# Side-chain swaps in a minibinder against an Oceanospirillaceae proteophosphoglycan protein

The target is a proteophosphoglycan protein from Oceanospirillaceae.

Target sequence: MFMSKNEPVSSPEALLQQIDTDRPLPPLEQWNPDFCGDIPMRITRDGRWFYQGGEIRRPAMVKMFSRILWKEGDRYFLKTPVEKVGIEVEDVPFQVISVERTGASPECLSFTTSTGEQVVAGKVHPIRVELDPLTGEPSPYLLIRYGMEGRLQRNVFYQLAEWAESHRINGRQVWTVSSEGVQFNLGEG

Starting binder: PSPEEIAELRTALNQFIDILEEFKQAAHDLRNTAIEQAIKEMLAEIRYTLEYGDGDALLAQKRKGAVFVRQAFQHFLDHALLPPGEN

Backbone model:
């Protein structure tokens, strides 16, 4: 829709509609480009993007690159139909910044990432909480796409904990949330 | 190139057009007229090659596209480090 995006903005409603109009994700899985080396790009544990040590602060730029993120094994890339380049990701490439309850039967948890991805937790997008074996500190993740996860920010995880239900399963107390008919374990005890 | 390779090249170049349109819009939103214009020129070249080019032209176009993408990423990234409002 290139013509509609090049027109002068005449009203706030028109601007908001243009901003909210997103294309479907490119079919990255269909692309088989050559690997053309690494670039000095890094996504930090807290979700900031750096190039050669300088932070990329333009949201449109971060969003553009995030749409072509790709994962193969434990390696991450920016991928196009004609080439892919390696990047560094310290933990996971997405940051989950909000959650909302939606629906009524079944209740759904809809998450939004800092780059605009919206997913409903469930079988396709499971929540996974990793506990540090020494400290017990939780690291909560959500599957976004193509094997790539997002880290739930602290406020999001605390919101889930506030909504959680306590259950006795096999004699142990378990805290869970449910979404799209799937139950997710947030912790025990 | 074989007929199968030609079909693969045409598919890759058509998909490359779609991603270049996204890059063009991002360049436009960032008010980066130099990279926006460079992308427009690449798109026109790719479309010409898809319509009139033979297999050798298609292969050359894909290779040129890969060089262009690497250069475009570098250009975007160099400009991403400038404070907003500087030209």
């Amino acid at each position: 829709m290139f013509m509609s995006k090049n027109e002068p903005v005449s009203s706030p409603e028109a601007l908001l509609q243009q901003i909210d109009t997103d294309r479907p994700l490119p079919p990255l899985e269909q692309w088989n480009p050559d690997f053309c080396g690494d670039i000095p790009m890094r996504i930090t544990r807290d979700g900031r993007w750096f190039y050669q040590g300088g932070e990329i602060r333009r949201p449109a730029m971060v969003k553009m690159f995030s749409r072509i993120l790709w994962k193969e094994g434990d390696r991450y890339f920016l991928k196009t139909p004609v080439e892919k380049v390696g990047i560094e990701v310290e933990d996971v490439p997405f940051q989950v910044i909000s959650v909302e309850r939606t629906g009524a039967s079944p209740e759904c948890l809809s998450f939004t990432t800092s780059t605009g991805e919206q997913v409903v937790a469930g079988k396709v997008h499971p929540i996974r909480v990793e506990l540090d074996p020494l400290t017990g500190e939780p690291s909560p993740y959500l599957l976004i796409r193509y094997g790539m996860e997002g880290r739930l920010q602290r406020n999001v995880f605390y919101q889930l904990a506030e909504w959680a239900e306590s259950h006795r399963i096999n004699g142990r107390q378990v805290w869970t949330v449910s979404s799209e008919g799937v139950q997710f374990n947030l912790g025990e005890g | 190139p074989s007929p199968e390779e030609i079909a693969e090249l045409r598919t890759a170049l058509n998909q490359f057009i779609d991603i270049l349109e996204e890059f063009k819009q991002a360049a436009h939103d960032l008010r980066n007229t130099a990279i926006e214009q460079a992308i427009k020129e690449m798109l026109a070249e790719i479309r010409y090659t898809l319509e009139y080019g033979d297999g050798d032209a298609l292969l050359a176009q894909k290779r040129k596209g890969a060089v262009f993408v690497r250069q475009a990423f570098q250009h975007f990234l160099d400009h991403a480090l400038l404070p907003p409002g500087e030209n």

Every structure and binding effect here is a model's prediction, plausible but never measured.

## A to S at position 66, V to L at position 69

Binder A66 rests against target V82, and binder V69 against target E83. Swapping both reduces predicted binding. Those contacts persist and L69 adds target T80, but binder F23 and F73 lose target I68, and F73 also loses L78. Leucine may disturb the nearby aromatic packing, though serine could share the blame.

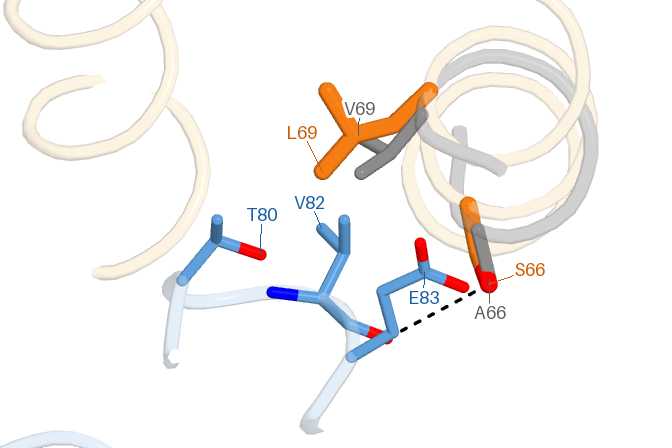
V to L at 69 and A to S at 66, with old side chains gray, new ones orange, and target T80, V82 and E83 blue. Dashes in these pictures mark polar contacts in a single prediction; some don't hold up in repeat predictions, and the text doesn't count them.

## F to G at position 73, L to R at position 81

Binder F73 sits among target F65, I68, L78 and V85, while L81 touches target G54. Predicted binding falls sharply. R81 gains target Y51 and a hydrogen bond to Q52, but G73 holds nothing steadily. Emptying a hydrophobic pocket is the likelier cause.

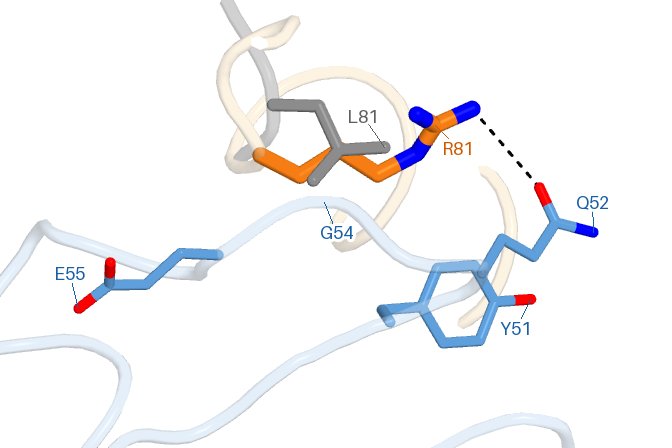
L to R at 81, beside target Y51, Q52, G54 and E55.

## E to Q at position 86

E86, in the binder's tail, has no stable partner on the target. Removing its charge leaves predicted binding essentially unchanged. Q86 finds no partner either, and the starting sequence remains the working design.

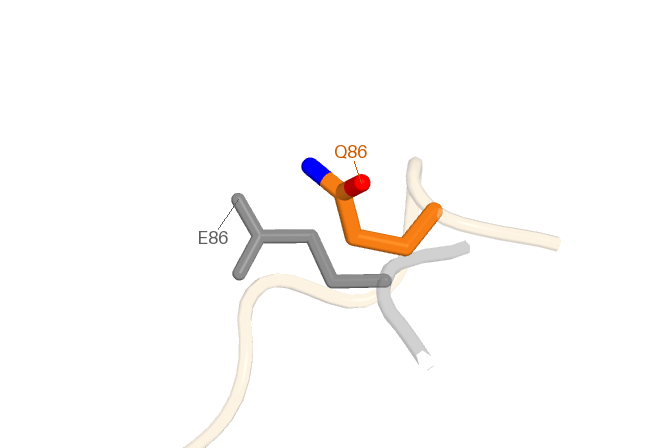
E to Q at 86, with no target residue near enough to draw.

## V to N at position 69

V69, on the binder's third helix, lies against target E83. This variant greatly reduces predicted binding. N69 only grazes target C36 and E83, and the binder shifts, losing packing at its Q15, A26 and A66. A polar amide seems a poor substitute for valine's compact hydrocarbon.

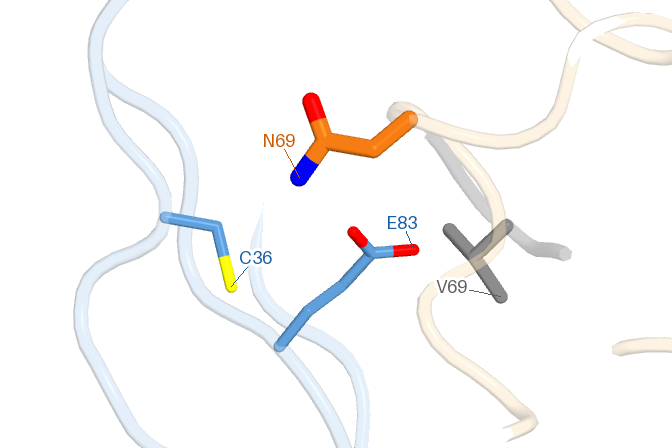
V to N at 69 near target C36 and E83, with the old binder overlaid on the new pose.

## K to Q at position 62, L to K at position 77

Binder K62 touches target V82, and L77 nestles among target M41, Y51, I56 and F65. The result is a large drop in predicted binding. Q62 keeps its contact, whereas K77 retains only Y51. Putting a charge into that greasy patch probably does most of the damage.

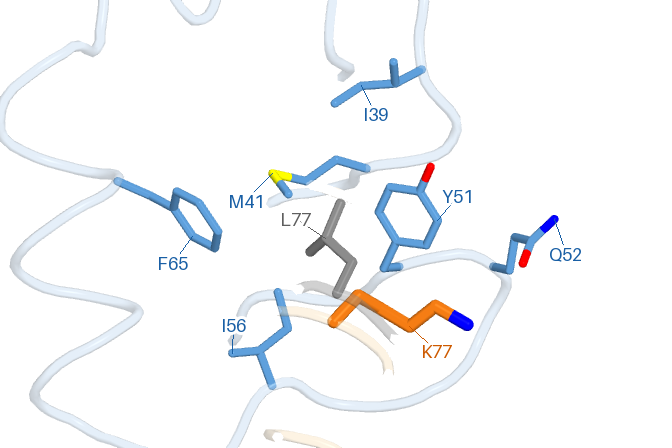
L to K at 77, with target residues including M41, Y51, I56 and F65.

## V to I at position 69, P to D at position 84

Binder V69 meets target E83, and P84 just brushes target R58. Predicted binding is about the same, so neither swap is kept. Both new residues keep the same partners. Isoleucine branches at the beta carbon as valine does, which may be why it is tolerated.

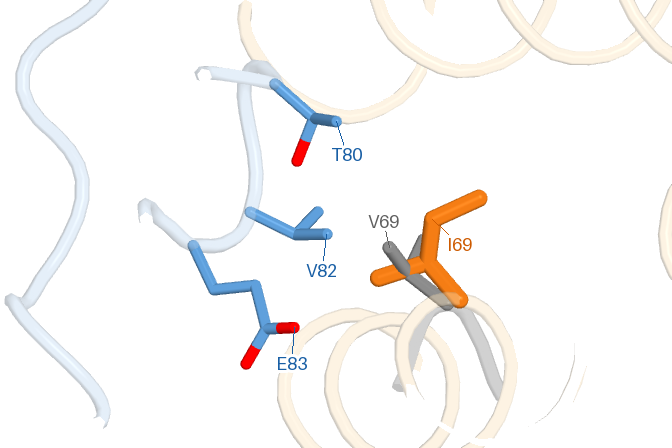
V to I at 69, beside target T80, V82 and E83.

## I to M at position 19, A to L at position 26

On the binder's first helix, I19 contacts target P26 and W31, and A26 contacts target M64. Predicted binding is reduced. M19 trades its partners for target T80, L26 adds target A60, and the pose moves, separating binder F76 from target M64. Either longer side chain could be pushing the helix out of place.

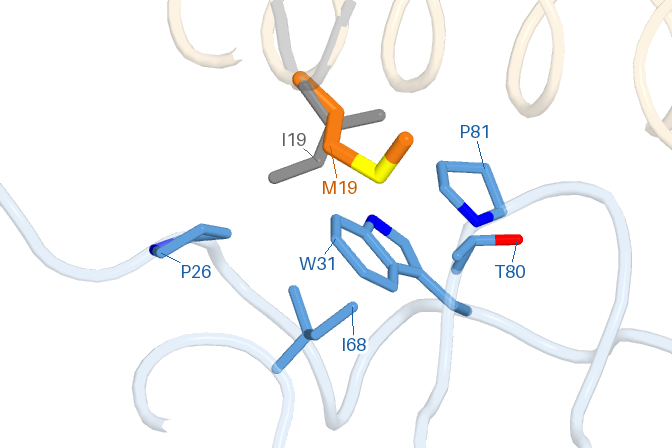
I to M at 19, among target P26, W31, I68, T80 and P81.

## I to K at position 19, L to F at position 30

Binder I19 leans on target P26 and W31, and L30 on target R58 and M61. Predicted binding improves, and this becomes the working design. K19 lies along target W31, I68 and P81, presumably using its hydrocarbon stem, while F30 adds target A60. This variant alone cannot tell us which swap helps.

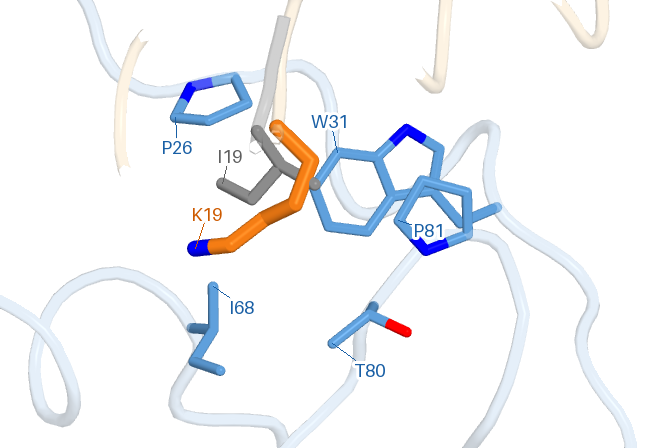
I to K at 19, among target P26, W31, I68, T80 and P81.

## V to F at position 69

In the working design, V69 touches target V82. The swap cuts predicted binding heavily. F69 reaches target T80, P81 and V82, but binder Q15 and H79 lose hydrogen bonds to the target, and F76 loses target M61. The ring is probably too bulky to let the rest of the interface settle.

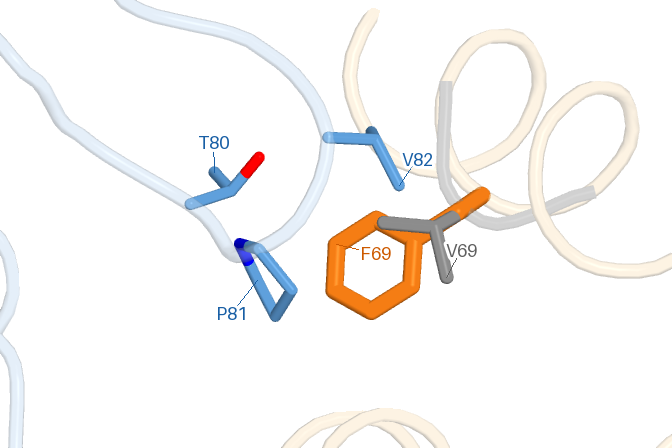
V to F at 69, beside target T80, P81 and V82.

## F to L at position 30

Binder F30 covers target R58, A60 and M61. Restoring leucine improves predicted binding and is carried forward. L30 has the same partners, so contacts do not explain the gain. The working design now differs from the start only by K19, which credits the earlier improvement to lysine.

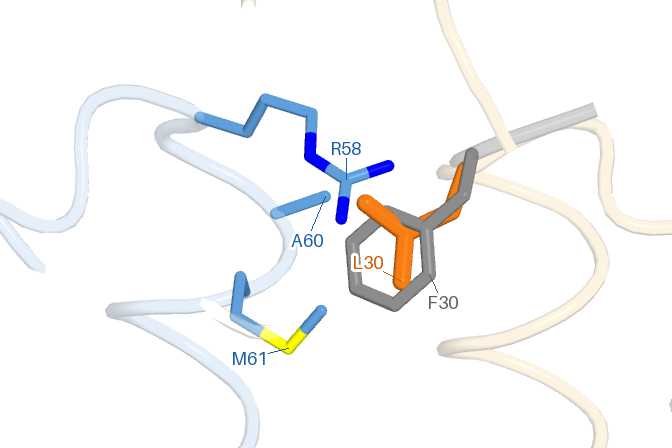
F to L at 30, against target R58, A60 and M61.

## E to Q at position 86, with K19 present

The backbone of binder E86 now hydrogen-bonds to target R58. Predicted binding hardly moves, and E86 stays. Q86 has no lasting contact, suggesting that this bond is worth little.

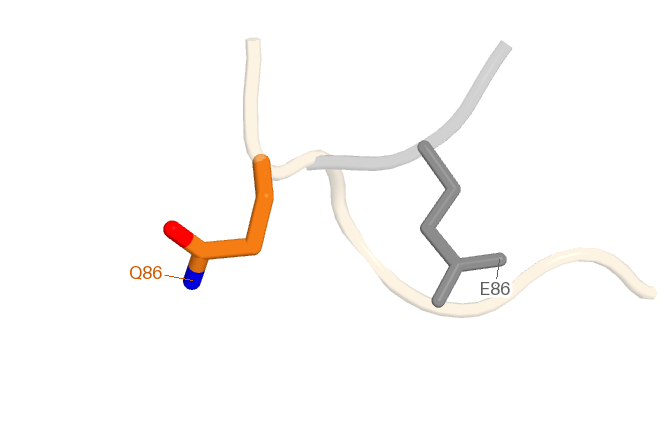
E to Q at 86, with the old binder overlaid on the new pose and no target residue in range.

## F to Y at position 16

Binder F16 presses against target P81 and V82. Predicted binding is effectively unchanged, so the swap is not adopted. Y16 touches the same pair, and the shared aromatic ring apparently does the work.

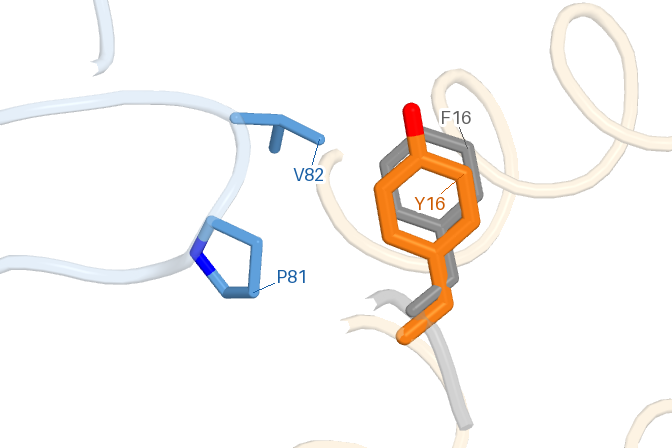
F to Y at 16, against target P81 and V82.

## E to I at position 22, A to S at position 80

Binder E22 forms salt bridges with target R23 and R67 and touches P26, while binder A80 contacts target I56. Together the swaps reduce predicted binding. I22 merely rests against R67, S80 adds target M61 and F65, and the pose shifts. Lost charge pairing is a likely cause, although a hydroxyl among hydrophobic residues could also cost something.

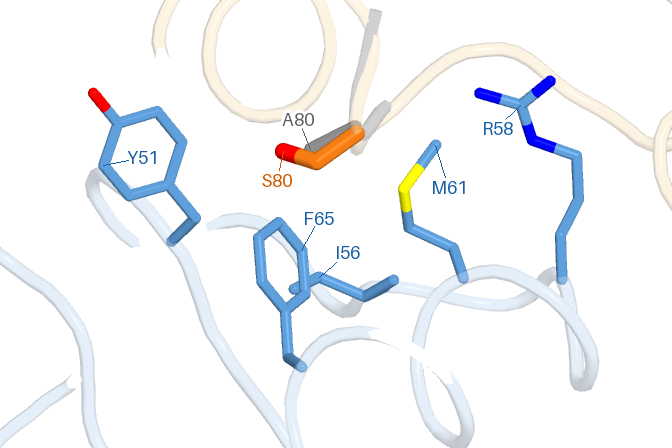
A to S at 80 near target I56, M61 and F65, with the old binder overlaid on the new pose.

## E to V at position 22

Here only binder E22, the partner of target R23, R67 and P26, changes. Predicted binding declines. V22 keeps P26 but cannot form salt bridges, supporting the idea that these arginines favor an acidic partner.

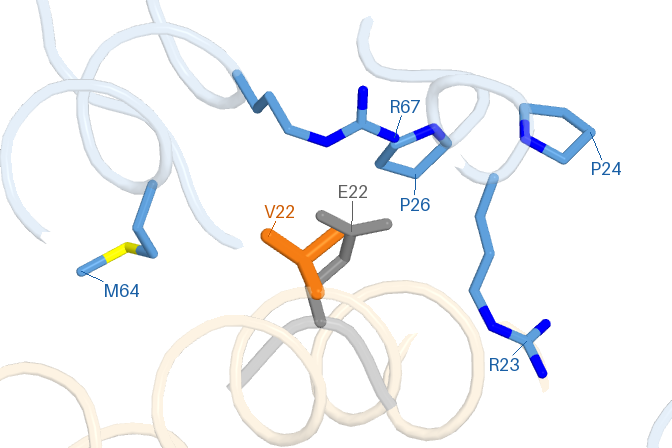
E to V at 22, with target residues including R23, P26 and R67.

## K to V at position 19, E to Q at position 86

Binder K19 spans target W31, I68, T80 and P81, and the E86 backbone bonds to target R58. Predicted binding is much reduced. V19 reaches only W31 and P81, Q86 lets go, and binder E22 loses target P26. Since Q86 alone makes little difference, valine's shorter reach is the suspect, at least in this combination.

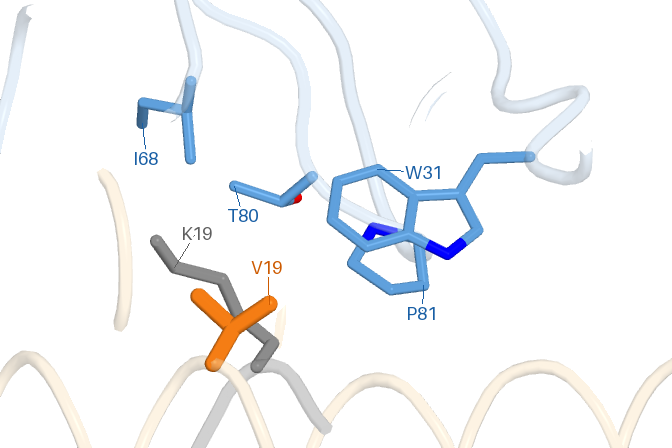
K to V at 19, among target W31, I68, T80 and P81.

## R to N at position 70, L to Y at position 82

Binder R70 makes a salt bridge with target E83 and a hydrogen bond to the backbone of target V82. Binder L82 holds target R58 through packing and a backbone hydrogen bond. This variant lowers predicted binding. N70 simply touches V82, Y82 has no steady partner, and the tail also loses contacts at P84 and E86. Either lost anchor could be responsible.

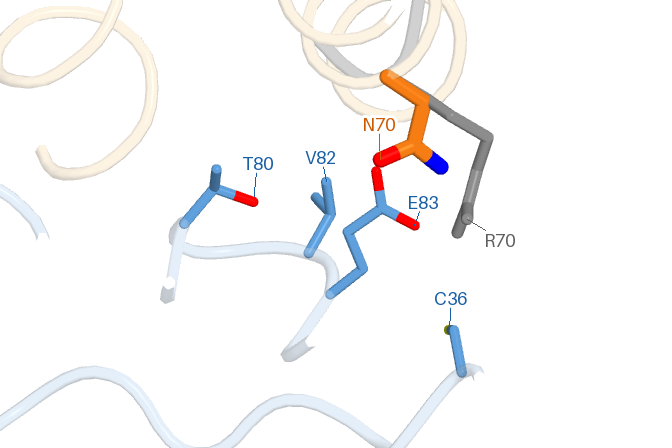
R to N at 70, near target C36, T80, V82 and E83.

## F to Y at position 16, K to V at position 19

Binder F16 contacts target P81 and V82, and K19 contacts target W31, I68, T80 and P81. Predicted binding is improved, and both swaps enter the working design. Y16 keeps its partners, V19 keeps all but I68, and binder D18 gains target P27.

Tyrosine alone is neutral and valine fares badly alongside Q86, so the benefit seems to depend on the pairing. Positions 16 and 19 lie about a helical turn apart and share target P81, so they may fit as a unit. The contacts do not settle the mechanism.

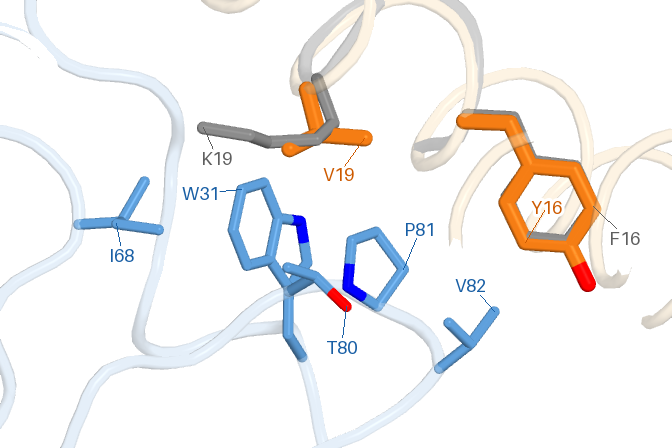
K to V at 19 and F to Y at 16, with target W31, I68, T80, P81 and V82.

## Q to N at position 15, L to G at position 30

Binder Q15 hydrogen-bonds to the backbone of target Q30 and touches W31 and P81. Binder L30 covers target R58, A60 and M61. Predicted binding stays about level, and neither swap is kept. N15 retains the packing without the hydrogen bond. G30 gives up its packing but bonds to R58 through its backbone, while binder L82 loses its own bond there. Why these losses cost so little is unclear.

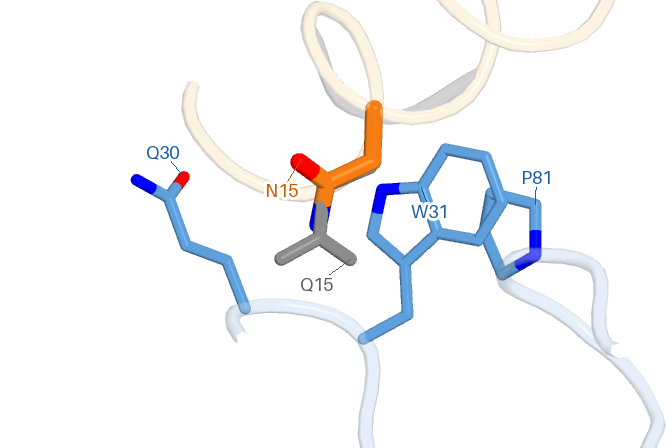
Q to N at 15, beside target Q30, W31 and P81.

## The final design and what the predictions favor

The best design carries F to Y at position 16 and I to V at position 19 relative to the start. Its predicted binding is greatly improved, and its interface is modelled with confidence.

Final binder: PSPEEIAELRTALNQYIDVLEEFKQAAHDLRNTAIEQAIKEMLAEIRYTLEYGDGDALLAQKRKGAVFVRQAFQHFLDHALLPPGEN

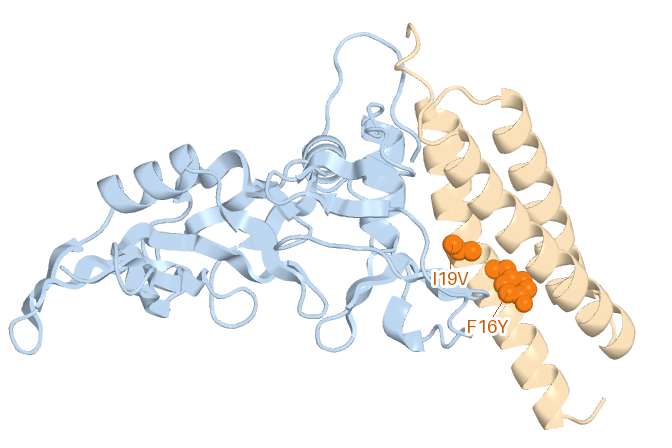
The final complex, with the target pale blue, the binder pale orange and side chains that differ from the start as orange spheres.

The predictions favor large hydrophobic anchors on the binder's third helix: F73 against target F65, I68, L78 and V85, and L77 against target Y51 and F65. Variants containing glycine at 73 or lysine at 77 fare very poorly. Binder position 69 suits valine or isoleucine, while asparagine and phenylalanine are strongly disfavored.

On the first helix, the predictions favor glutamate at 22 facing target R23 and R67, and leucine over phenylalanine at 30. Binder Y16 and V19, around target W31, P81 and V82, are best treated as a pair. With F16, lysine is the best residue tried at 19.

Replacing binder R70 and L82 together is disfavored, whereas position 86 tolerates glutamine as a lone swap. Avoid adding bulk merely to touch more of the target, since in these models local gains often come with lost contacts elsewhere.